# Mutations in an antibody Fv modelled against a bacterial cupin

A phenylalanine on a surface loop was the most distinctive residue of the site examined on the target, a bacterial cupin type-2 domain-containing protein. All structures and binding effects described here were predicted by computation, and none is an experimental finding.

Target sequence: MNTHSTIASDHCMIPVIKSPEDYQVFRITPQDTNRLAIVFDTSMADDSLTVCVEIFDPGGSTPTHRHNFALEMFFILKGEGLAVCDGKDIPLHPGDSLLVRPTGIHEIRNIGKSRLYAICFMVPNEDFSELICNGVRETLDEEDLQVLRGFKY

Starting Fv: VH: QVQLPESGPRLVKPSETLSLTCSVSGESISRKGALWTWIRQHPGKGLEWIGNILKRERTQYSPSLKTRLTISIDTSKNQFYLRLNSATAADTAVYYCARKKRVISSYYVMYLIMDVWGQGTTVTVSS VL: DIVMTQSPLSLPVTPGEPASISCRSSQSLLLYDGYNLVDWYLQKPGQSPQLLIYLASNRFSGVPDRFSGSGSGTYFTLKISRVEAEDVGVYYCMQALRIPPTFGQGTKVEIK

The two are predicted to dock like this:
């Protein structure tokens, strides 16, 4: 299958812009304590990367997990986080960036009283877009939009 | 049915480059969700992972071999390759290629198994 | 690297009787979702390895019901409920949690 056959030249010539109003939002499972708002998925970037905003409920977390071959980066937009990486606790504050290398075991926790917002990059995609999009549909509320629009110029 | 015959010289002189080819038949090497792997087995000993290649030539290498190792892919020939520079007697082994395939995709973590193996090719490093 | 230690290294068996092989890892292989990232392979004489059990307890397609896997964390067991002559060969456990993936030393099963 050729994912580039009809779009490749237009894709390379025209930039893609997404605003918070355009993000599709999901929970990977109904029981998860984080929502993932897709910024860029495979329809725009093939398997090269996925970009999403992860939004953690107070006390919420990712599972402890690792990726087989992807690099994963978290940039903290707002809130108080804790990364547990290979048994080490790493506090996360707004403006911090965390890079997790392939097979690095990690968990991201919201240790604050409010929602934790982080931009997540997965390079390559490693089916992350597909995993997210097969989840339960969610929405952004006004609290989320105030945070995400606060970086608008 | 997917098959992964290995090929290449059976005898390599010390300090020379060990080069092997894995030919993939029965499916495209570019198939989504597939990862291509080299494994070796030393005489009378167990199995050792050498490395993986993903499409677009992203690789993962065994730390012990990384400085001498190159794994590459040619999608037009449906083949992937192993090159191990500066061969020594310790590189004498049966070399296998294998496919890694996803088995669970319904949750946060992708799980991979080596579900198809080649028949193996013996490479001897000797003067 | 995660070290995988198998026991026993040699296992003579009588056909029709059960067999059990253990594998111990130097680190926990358990993830949050309850899966343990250990796979079991059989290498029959003169053949390449073939997958038997994945994620500690799941039989691969075409593997007979007499094979089962169990365990969690750092200790894992492969059981053959009734050994058949075709089950001879070397059994390997492998961890798939971390790079590099690593194999146990192998357990040679043979008819006595």
């Amino acid at each position: 299958m050729n994912t580039h056959s009809t779009i490749a030249s237009d894709h390379c010539m025209i930039p893609v812009i997404k605003s918070p109003e355009d993000y599709q939002v999901f929970r990977i499972t109904p029981q998860d304590t984080n929502r993932l708002a897709i910024v860029f998925d495979t329809s725009m970037a093939d398997d090269s990367l996925t970009v999403c905003v992860e939004i953690f409920d107070p006390g919420g977390s990712t599972p402890t997990h690792r990726h087989n071959f992807a690099l994963e980066m978290f940039f903290i937009l707002k809130g108080e986080g804790l990364a547990v990486c290979d048994g080490k606790d790493i506090p996360l504050h707004p403006g911090d960036s965390l890079l997790v290398r392939p097979t690095g075991i990690h968990e991201i926790r919201n240790i604050g009283k409010s929602r934790l917002y982080a931009i997540c990059f997965m390079v390559p995609n490693e089916d992350f877009s597909e995993l997210i999009c097969n989840g339960v549909r969610e929405t952004l509320d006004e609290e989320d939009l105030q945070v995400l629009r606060g970086f608008k110029y | 049915q997917v098959q992964l015959p290995e090929s290449g010289p059976r005898l390599v002189k010390p300090s020379e480059t060990l080069s092997l080819t894995c030919s993939v038949s029965g499916e495209s090497i570019s198939r989504k969700g597939a990862l291509w792997t080299w494994i070796r087995q030393h005489p009378g000993k167990g199995l050792e992972w050498i490395g993986n290649i993903l499409k677009r030539e992203r690789t993962q290498y065994s730390p012990s071999l990384k400085t001498r190792l190159t794994i590459s892919i040619d999608t037009s020939k449906n083949q992937f390759y192993l090159r191990l520079n500066s061969a020594t007697a310790a590189d004498t082994a049966v070399y296998y290629c294998a496919r890694k395939k996803r088995v669970i995709s319904s949750y946060y973590v992708m799980y991979l198994i080596m579900d198809v193996w080649g028949q193996g090719t013996t490479v001897t490093v000797s003067s | 690297d995660i070290v995988m230690t198998q026991s026993p290294l040699s296992l003579p068996v009588t056909p029709g009787e059960p067999a059990s092989i253990s594998c111990r890892s130097s680190q926990s292989l358990l993830l949050y979702d309850g899966y343990n990232l250990v796979d079991w392979y059989l290498q029959k004489p003169g053949q390449s390895p073939q997958l038997l059990i994945y994620l500690a307890s799941n039989r691969f397609s075409g593997v007979p019901d007499r094979f089962s896997g169990s365990g969690s964390g750092t200790y894992f067991t492969l059981k053959i409920s009734r050994v058949e002559a075709e089950d001879v060969g070397v059994y390997y456990c492998m961890q798939a949690l971390r790079i590099p993936p690593t194999f146990g030393q192998g357990t040679k099963v043979e008819i006595k």

Numbering is sequential along each chain rather than by an antibody scheme. Binder residues are marked VH or VL, and unmarked residues belong to the target.

That phenylalanine, Phe69, initially lay against VH Leu35, Leu54, Gln60, Met110 and Leu112. Around it were the acidic Asp47, Glu126 and Asp127 and the loop from Pro63 to Asn68. Each mutant was made from the incumbent, the best design so far, and replaced it only if predicted to be better.

## VL leucine 31 to isoleucine

The model suggested that this mutation left recognition essentially unaffected. In CDR-L1, the leucine had grazed Thr64 and His65, whereas isoleucine rested on Ile105. Hydrogen bonds gained elsewhere may have offset lost packing, and the starting design remained the incumbent.

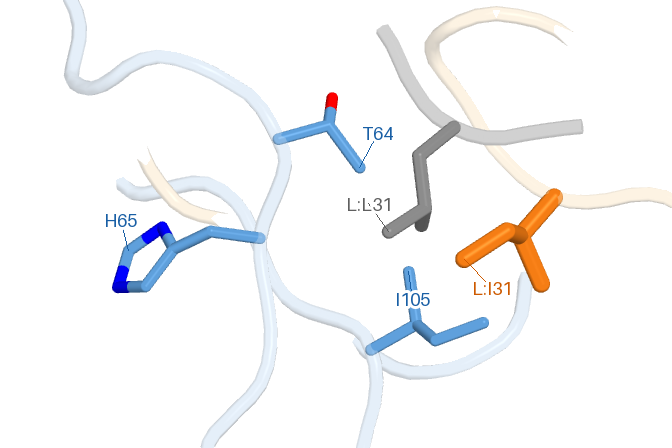
VL leucine 31 to isoleucine near Thr64, His65 and Ile105, with the old side chain gray, the new one orange and target residues blue. In every panel, a dashed line is a polar contact in that particular model; the text counts only contacts that most of the models share.

## VL tyrosine 32 to leucine

With this mutation, recognition was expected to deteriorate. The CDR-L1 tyrosine had lain against Pro63 and His65, and the mutant could not be placed reliably. A flat aromatic face probably suited those two rings better than a branched aliphatic chain.

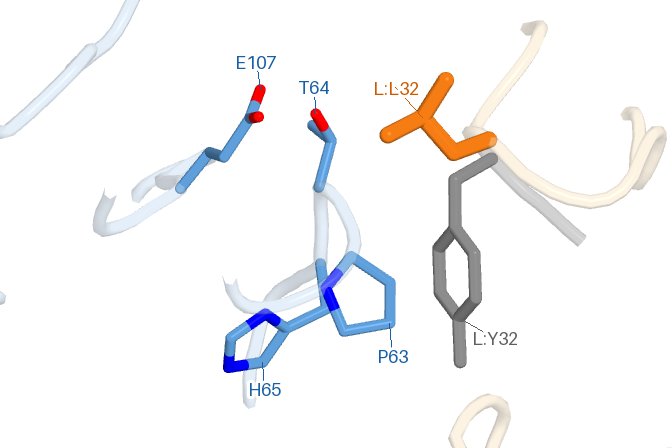
VL tyrosine 32 to leucine near Pro63, Thr64 and His65.

## VH arginine 102 to tyrosine, tyrosine 107 to threonine and tyrosine 108 to phenylalanine

The predicted effect on affinity was strongly detrimental. In CDR-H3, VH Arg102 had formed a salt bridge with Asp127, VH Tyr107 had touched Thr29, and VH Tyr108 had covered Ile28, Pro63 and His65. No dependable binding mode emerged. A charge, a ring and a hydroxyl were removed together, so their contributions could not be separated.

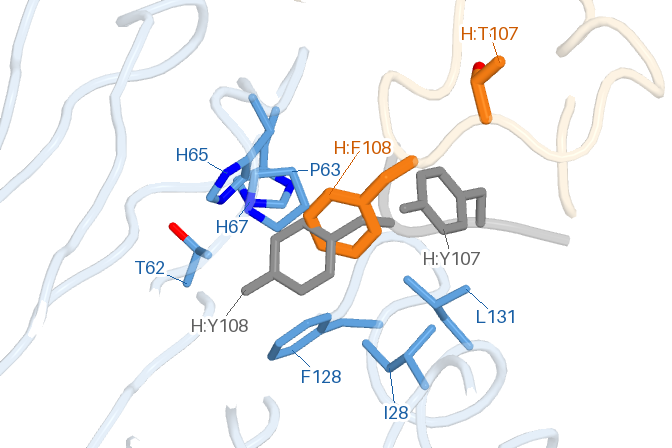
VH tyrosine 107 to threonine and tyrosine 108 to phenylalanine near Ile28, Pro63 and His65.

## VH glutamine 60 to histidine

This mutant's interface was likely much worse than the incumbent's. The CDR-H2 glutamine had hydrogen-bonded to the Asn68 backbone and leaned on Phe69. The mutant's placement was uncertain, but a rigid imidazole may have been too bulky there.

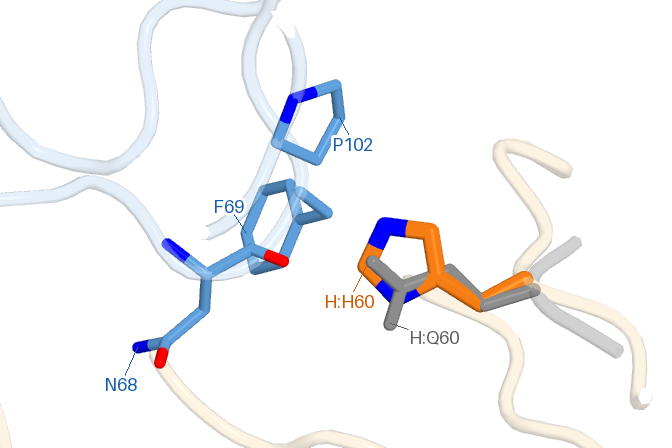
VH glutamine 60 to histidine near Asn68, Phe69 and Pro102.

## VH tyrosine 108 to aspartate, VL tyrosine 32 to leucine and VL arginine 98 to leucine

Modelled binding deteriorated sharply, with no reliable complex. Both rings against Pro63 and His65 were removed, as was the CDR-L3 arginine that had paired with Asp86 and touched Ile105. VL leucine at position 32 had cost less alone, suggesting that one or both other mutations added to the loss.

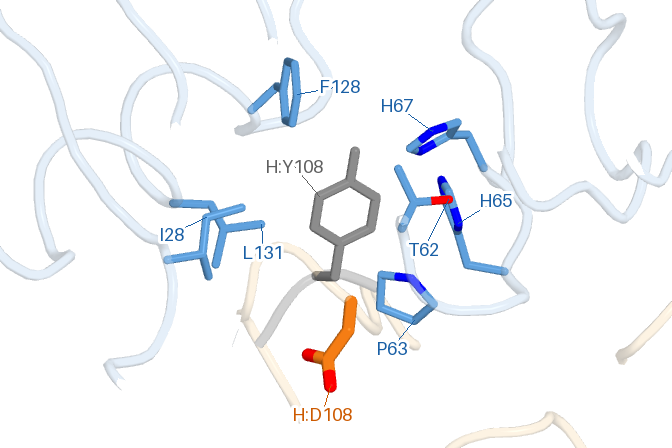
VH tyrosine 108 to aspartate near Ile28, Pro63 and His65, with the mutant laid onto the earlier design's pose.

## VH methionine 110 to glutamate

The model suggested that this mutation hindered recognition. The CDR-H3 methionine had bonded to Asn68 through its backbone and contacted Phe69, Glu126 and Asp127. The mutant's orientation was unresolved, although a carboxylate beside two acidic residues would plausibly have been repelled.

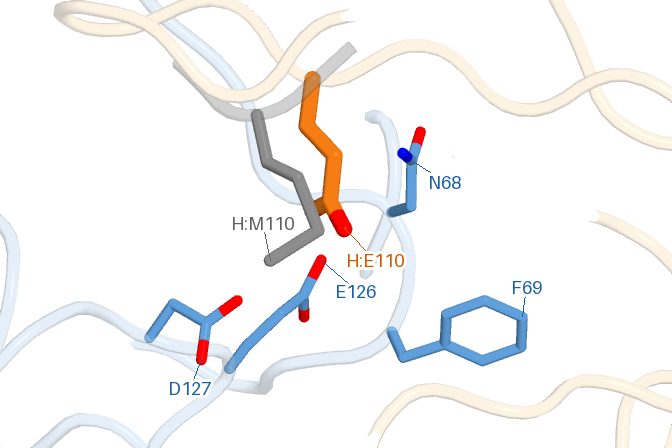
VH methionine 110 to glutamate near Asn68, Phe69, Glu126 and Asp127.

## VH leucine 54 to alanine

Recognition was expected to worsen greatly after this truncation. The CDR-H2 leucine had formed part of the hydrophobic wall around Phe69, and no trustworthy arrangement was found without it. A methyl group was probably too short to cover the ring.

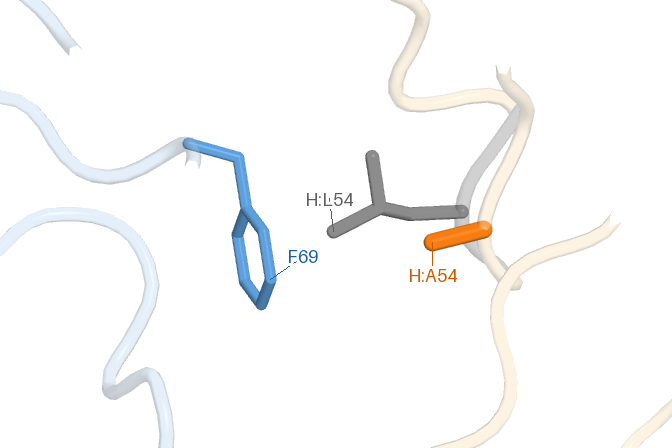
VH leucine 54 to alanine beside Phe69, with the mutant laid onto the earlier design's pose.

## VH valine 109 to arginine

The computed effect on affinity was detrimental. This CDR-H3 valine had only brushed His65 and Arg66. The mutant was not docked convincingly, perhaps because a long cationic chain was crowded there or repelled by Arg66.

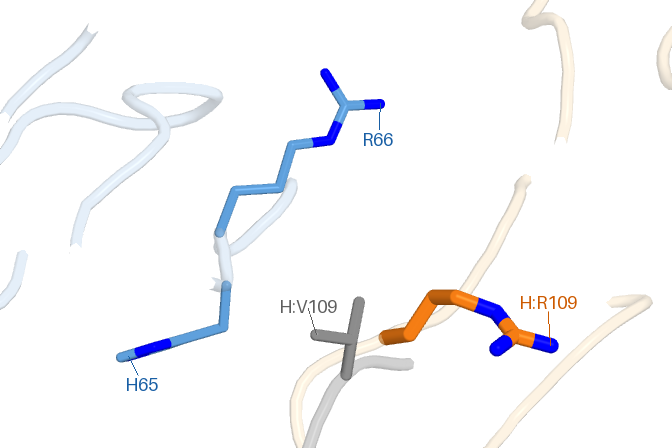
VH valine 109 to arginine near His65 and Arg66.

## VH glutamine 60 to asparagine

The resulting interface was likely better than the incumbent's, and the mutation was carried forward. Asparagine gave up the hydrogen bond to the Asn68 backbone and lay only lightly against Asn68, Phe69 and Pro102, so the contacts did not explain the gain. Taken with the histidine result, this suggested that a compact side chain fitted best.

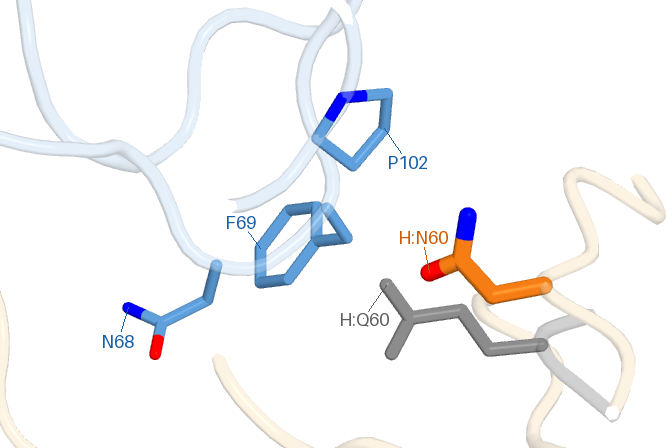
VH glutamine 60 to asparagine near Asn68, Phe69 and Pro102.

## VH arginine 58 to tyrosine, VH leucine 112 to valine and VL arginine 98 to histidine

Predicted binding fell far below that of the new incumbent. VH Arg58 had skimmed Val123 and Pro124, VH Leu112 had supported Asn68 and Phe69, and VL Arg98 had engaged Asp86, Thr103 and Ile105. The mutant lacked a credible placement. Thinner packing on Phe69 or loss of the Asp86 salt bridge could have contributed, but neither was isolated.

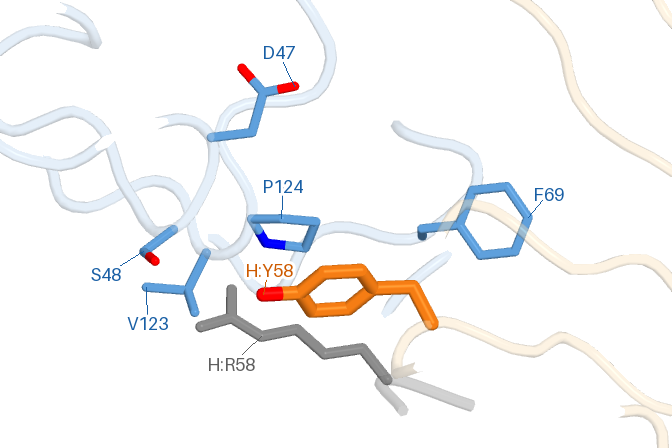
VH arginine 58 to tyrosine near Asp47, Val123 and Pro124.

## VL leucine 97 to alanine

The model suggested that this mutation severely hindered recognition, and it left the binding mode undetermined. The CDR-L3 leucine had met Ile105 while its backbone bonded to Arg66. Alanine could still offer that backbone, so lost hydrophobic bulk seemed the likelier cause.

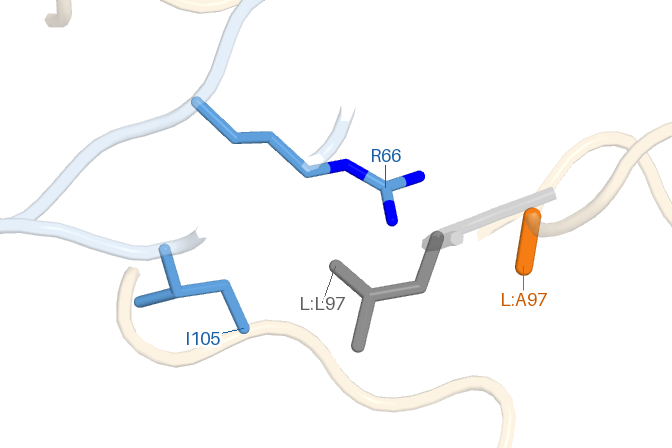
VL leucine 97 to alanine near Arg66 and Ile105.

## VH leucine 54 to tyrosine, VH arginine 58 to threonine and VL isoleucine 99 to leucine

With these mutations, recognition was expected to improve, and all three were retained. VH Tyr54 kept the Phe69 contact, reached Pro124 and Asp47, and hydrogen-bonded to the latter. VH Thr58 settled on Pro124, which arginine had only skimmed. VL Leu99 preserved the packing and backbone bond to Thr103. A hydroxyl-bearing ring plausibly suited this boundary between nonpolar and acidic surface, although the gain belonged to the set.

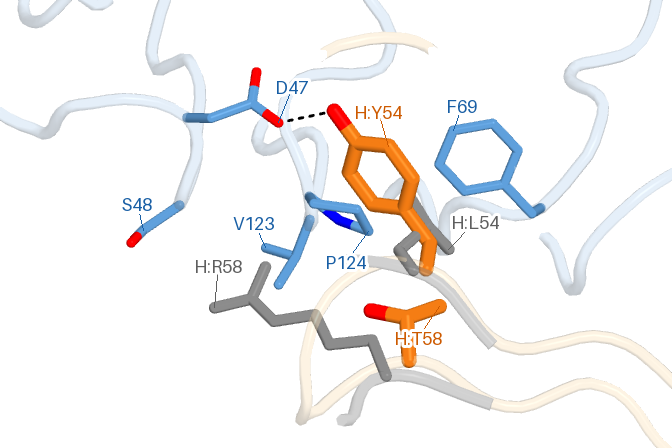
VH leucine 54 to tyrosine and arginine 58 to threonine near Asp47, Phe69 and Pro124.

## VH leucine 35 to isoleucine, tyrosine 107 to tryptophan and tyrosine 108 to isoleucine

The predicted effect on affinity was highly unfavorable. VH Ile35, in CDR-H1, still touched Phe69, but VH Met110 no longer did. VH Trp107 left Thr29 and spread over Ile28, Thr62, Pro63, His65, Phe128 and Leu131. VH Ile108 kept only Pro63, losing the tyrosine's contacts with Ile28, Thr62 and His65 and its hydrogen bond to Asn34. The tryptophan's wider coverage apparently did not compensate for these losses.

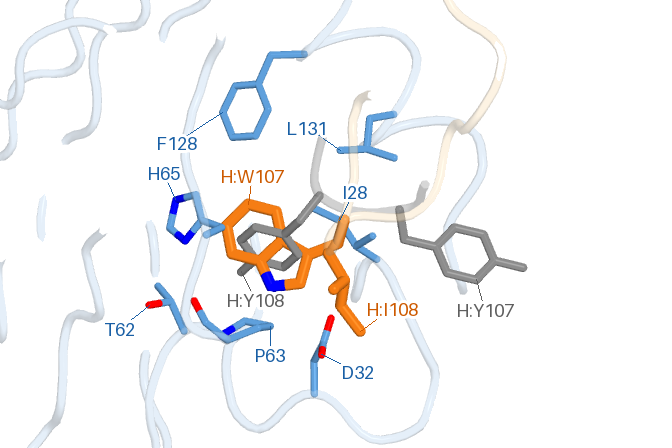
VH tyrosine 107 to tryptophan and tyrosine 108 to isoleucine near Ile28, Pro63 and His65.

## VH arginine 56 to threonine

This interface was likely superior to the incumbent's, and the mutation was kept. The CDR-H2 arginine had made no persistent contact, whereas threonine rested against Asp47. VH Tyr107 also gained a hydrogen bond to Asp32 and contact with Pro63. A short polar residue may have let the Fv seat more closely.

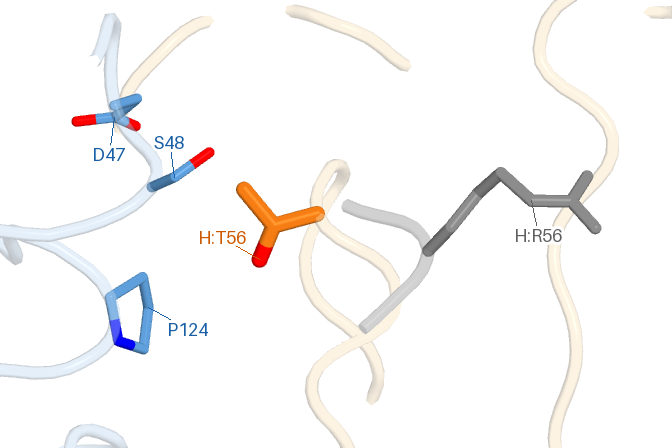
VH arginine 56 to threonine near Asp47, Ser48 and Pro124, with the old binder laid onto the new pose.

## VH valine 103 to leucine

Modelled binding held steady, and the incumbent was unchanged. Neither residue at this CDR-H3 position engaged the target consistently, which probably explained why the extra carbon mattered little.

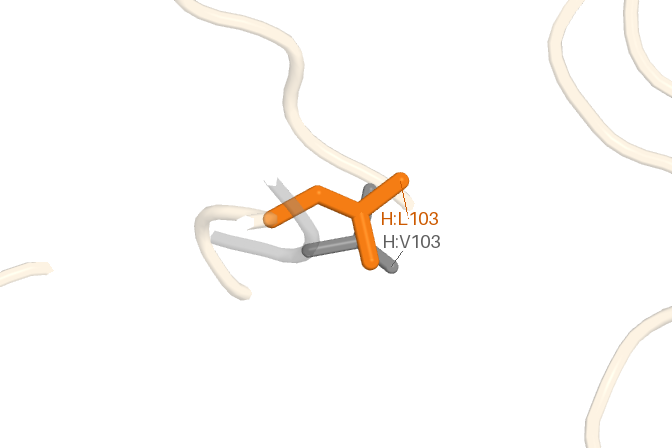
VH valine 103 to leucine, with no target residue close enough to be drawn.

## VH threonine 56 to methionine, VH serine 106 to methionine and VL alanine 96 to tyrosine

The model suggested that these mutations greatly impaired recognition. VH Met56 lost the threonine's contact with Asp47, VH position 106 stayed clear of the target, and VL Tyr96 kept the backbone bond to Arg66. VH Lys32 also lost its salt bridge to Asp47, and VH Asn60 its contact with Phe69. Added bulk may have unseated the Fv, but no single mutation could be blamed.

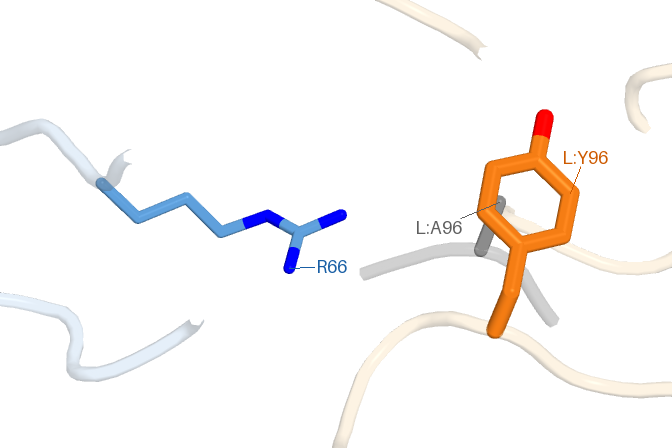
VL alanine 96 to tyrosine beside Arg66.

## The resulting design and the preferences of the site

The best design carried VH Tyr54, Thr56, Thr58 and Asn60 with VL Leu99. It was predicted to bind far better than the starting Fv, with moderate confidence in its interface.

Final Fv: VH: QVQLPESGPRLVKPSETLSLTCSVSGESISRKGALWTWIRQHPGKGLEWIGNIYKTETTNYSPSLKTRLTISIDTSKNQFYLRLNSATAADTAVYYCARKKRVISSYYVMYLIMDVWGQGTTVTVSS VL: DIVMTQSPLSLPVTPGEPASISCRSSQSLLLYDGYNLVDWYLQKPGQSPQLLIYLASNRFSGVPDRFSGSGSGTYFTLKISRVEAEDVGVYYCMQALRLPPTFGQGTKVEIK

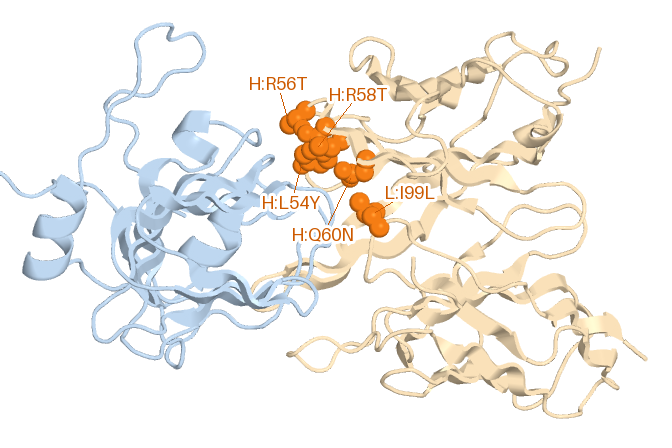
The final complex, with the target pale blue, the binder pale orange and side chains differing from the start as orange spheres.

The predictions favored enclosing Phe69 with substantial, largely hydrophobic side chains at VH 35, 54, 110 and 112, with tyrosine at VH 54 also reaching Asp47. Compact polar residues suited VH 56 and 60, as did threonine at VH 58 within a combined mutant. Near Pro63, they favored tyrosine at VL 32 and at VH 107 and 108, although the VH pair was never varied individually. Ile105 called for a leucine-sized partner at VL 97, while the CDR-L3 backbone bonded to Arg66 and Thr103. VH Lys32, VH Arg102 and VL Arg98 supplied salt bridges to the acidic rim, whose separate value was untested.

The predictions disfavored truncating VH 54 or VL 97 to alanine, leucine at VL 32, histidine at VH 60, an acid beside Glu126 and Asp127, and arginine beside Arg66.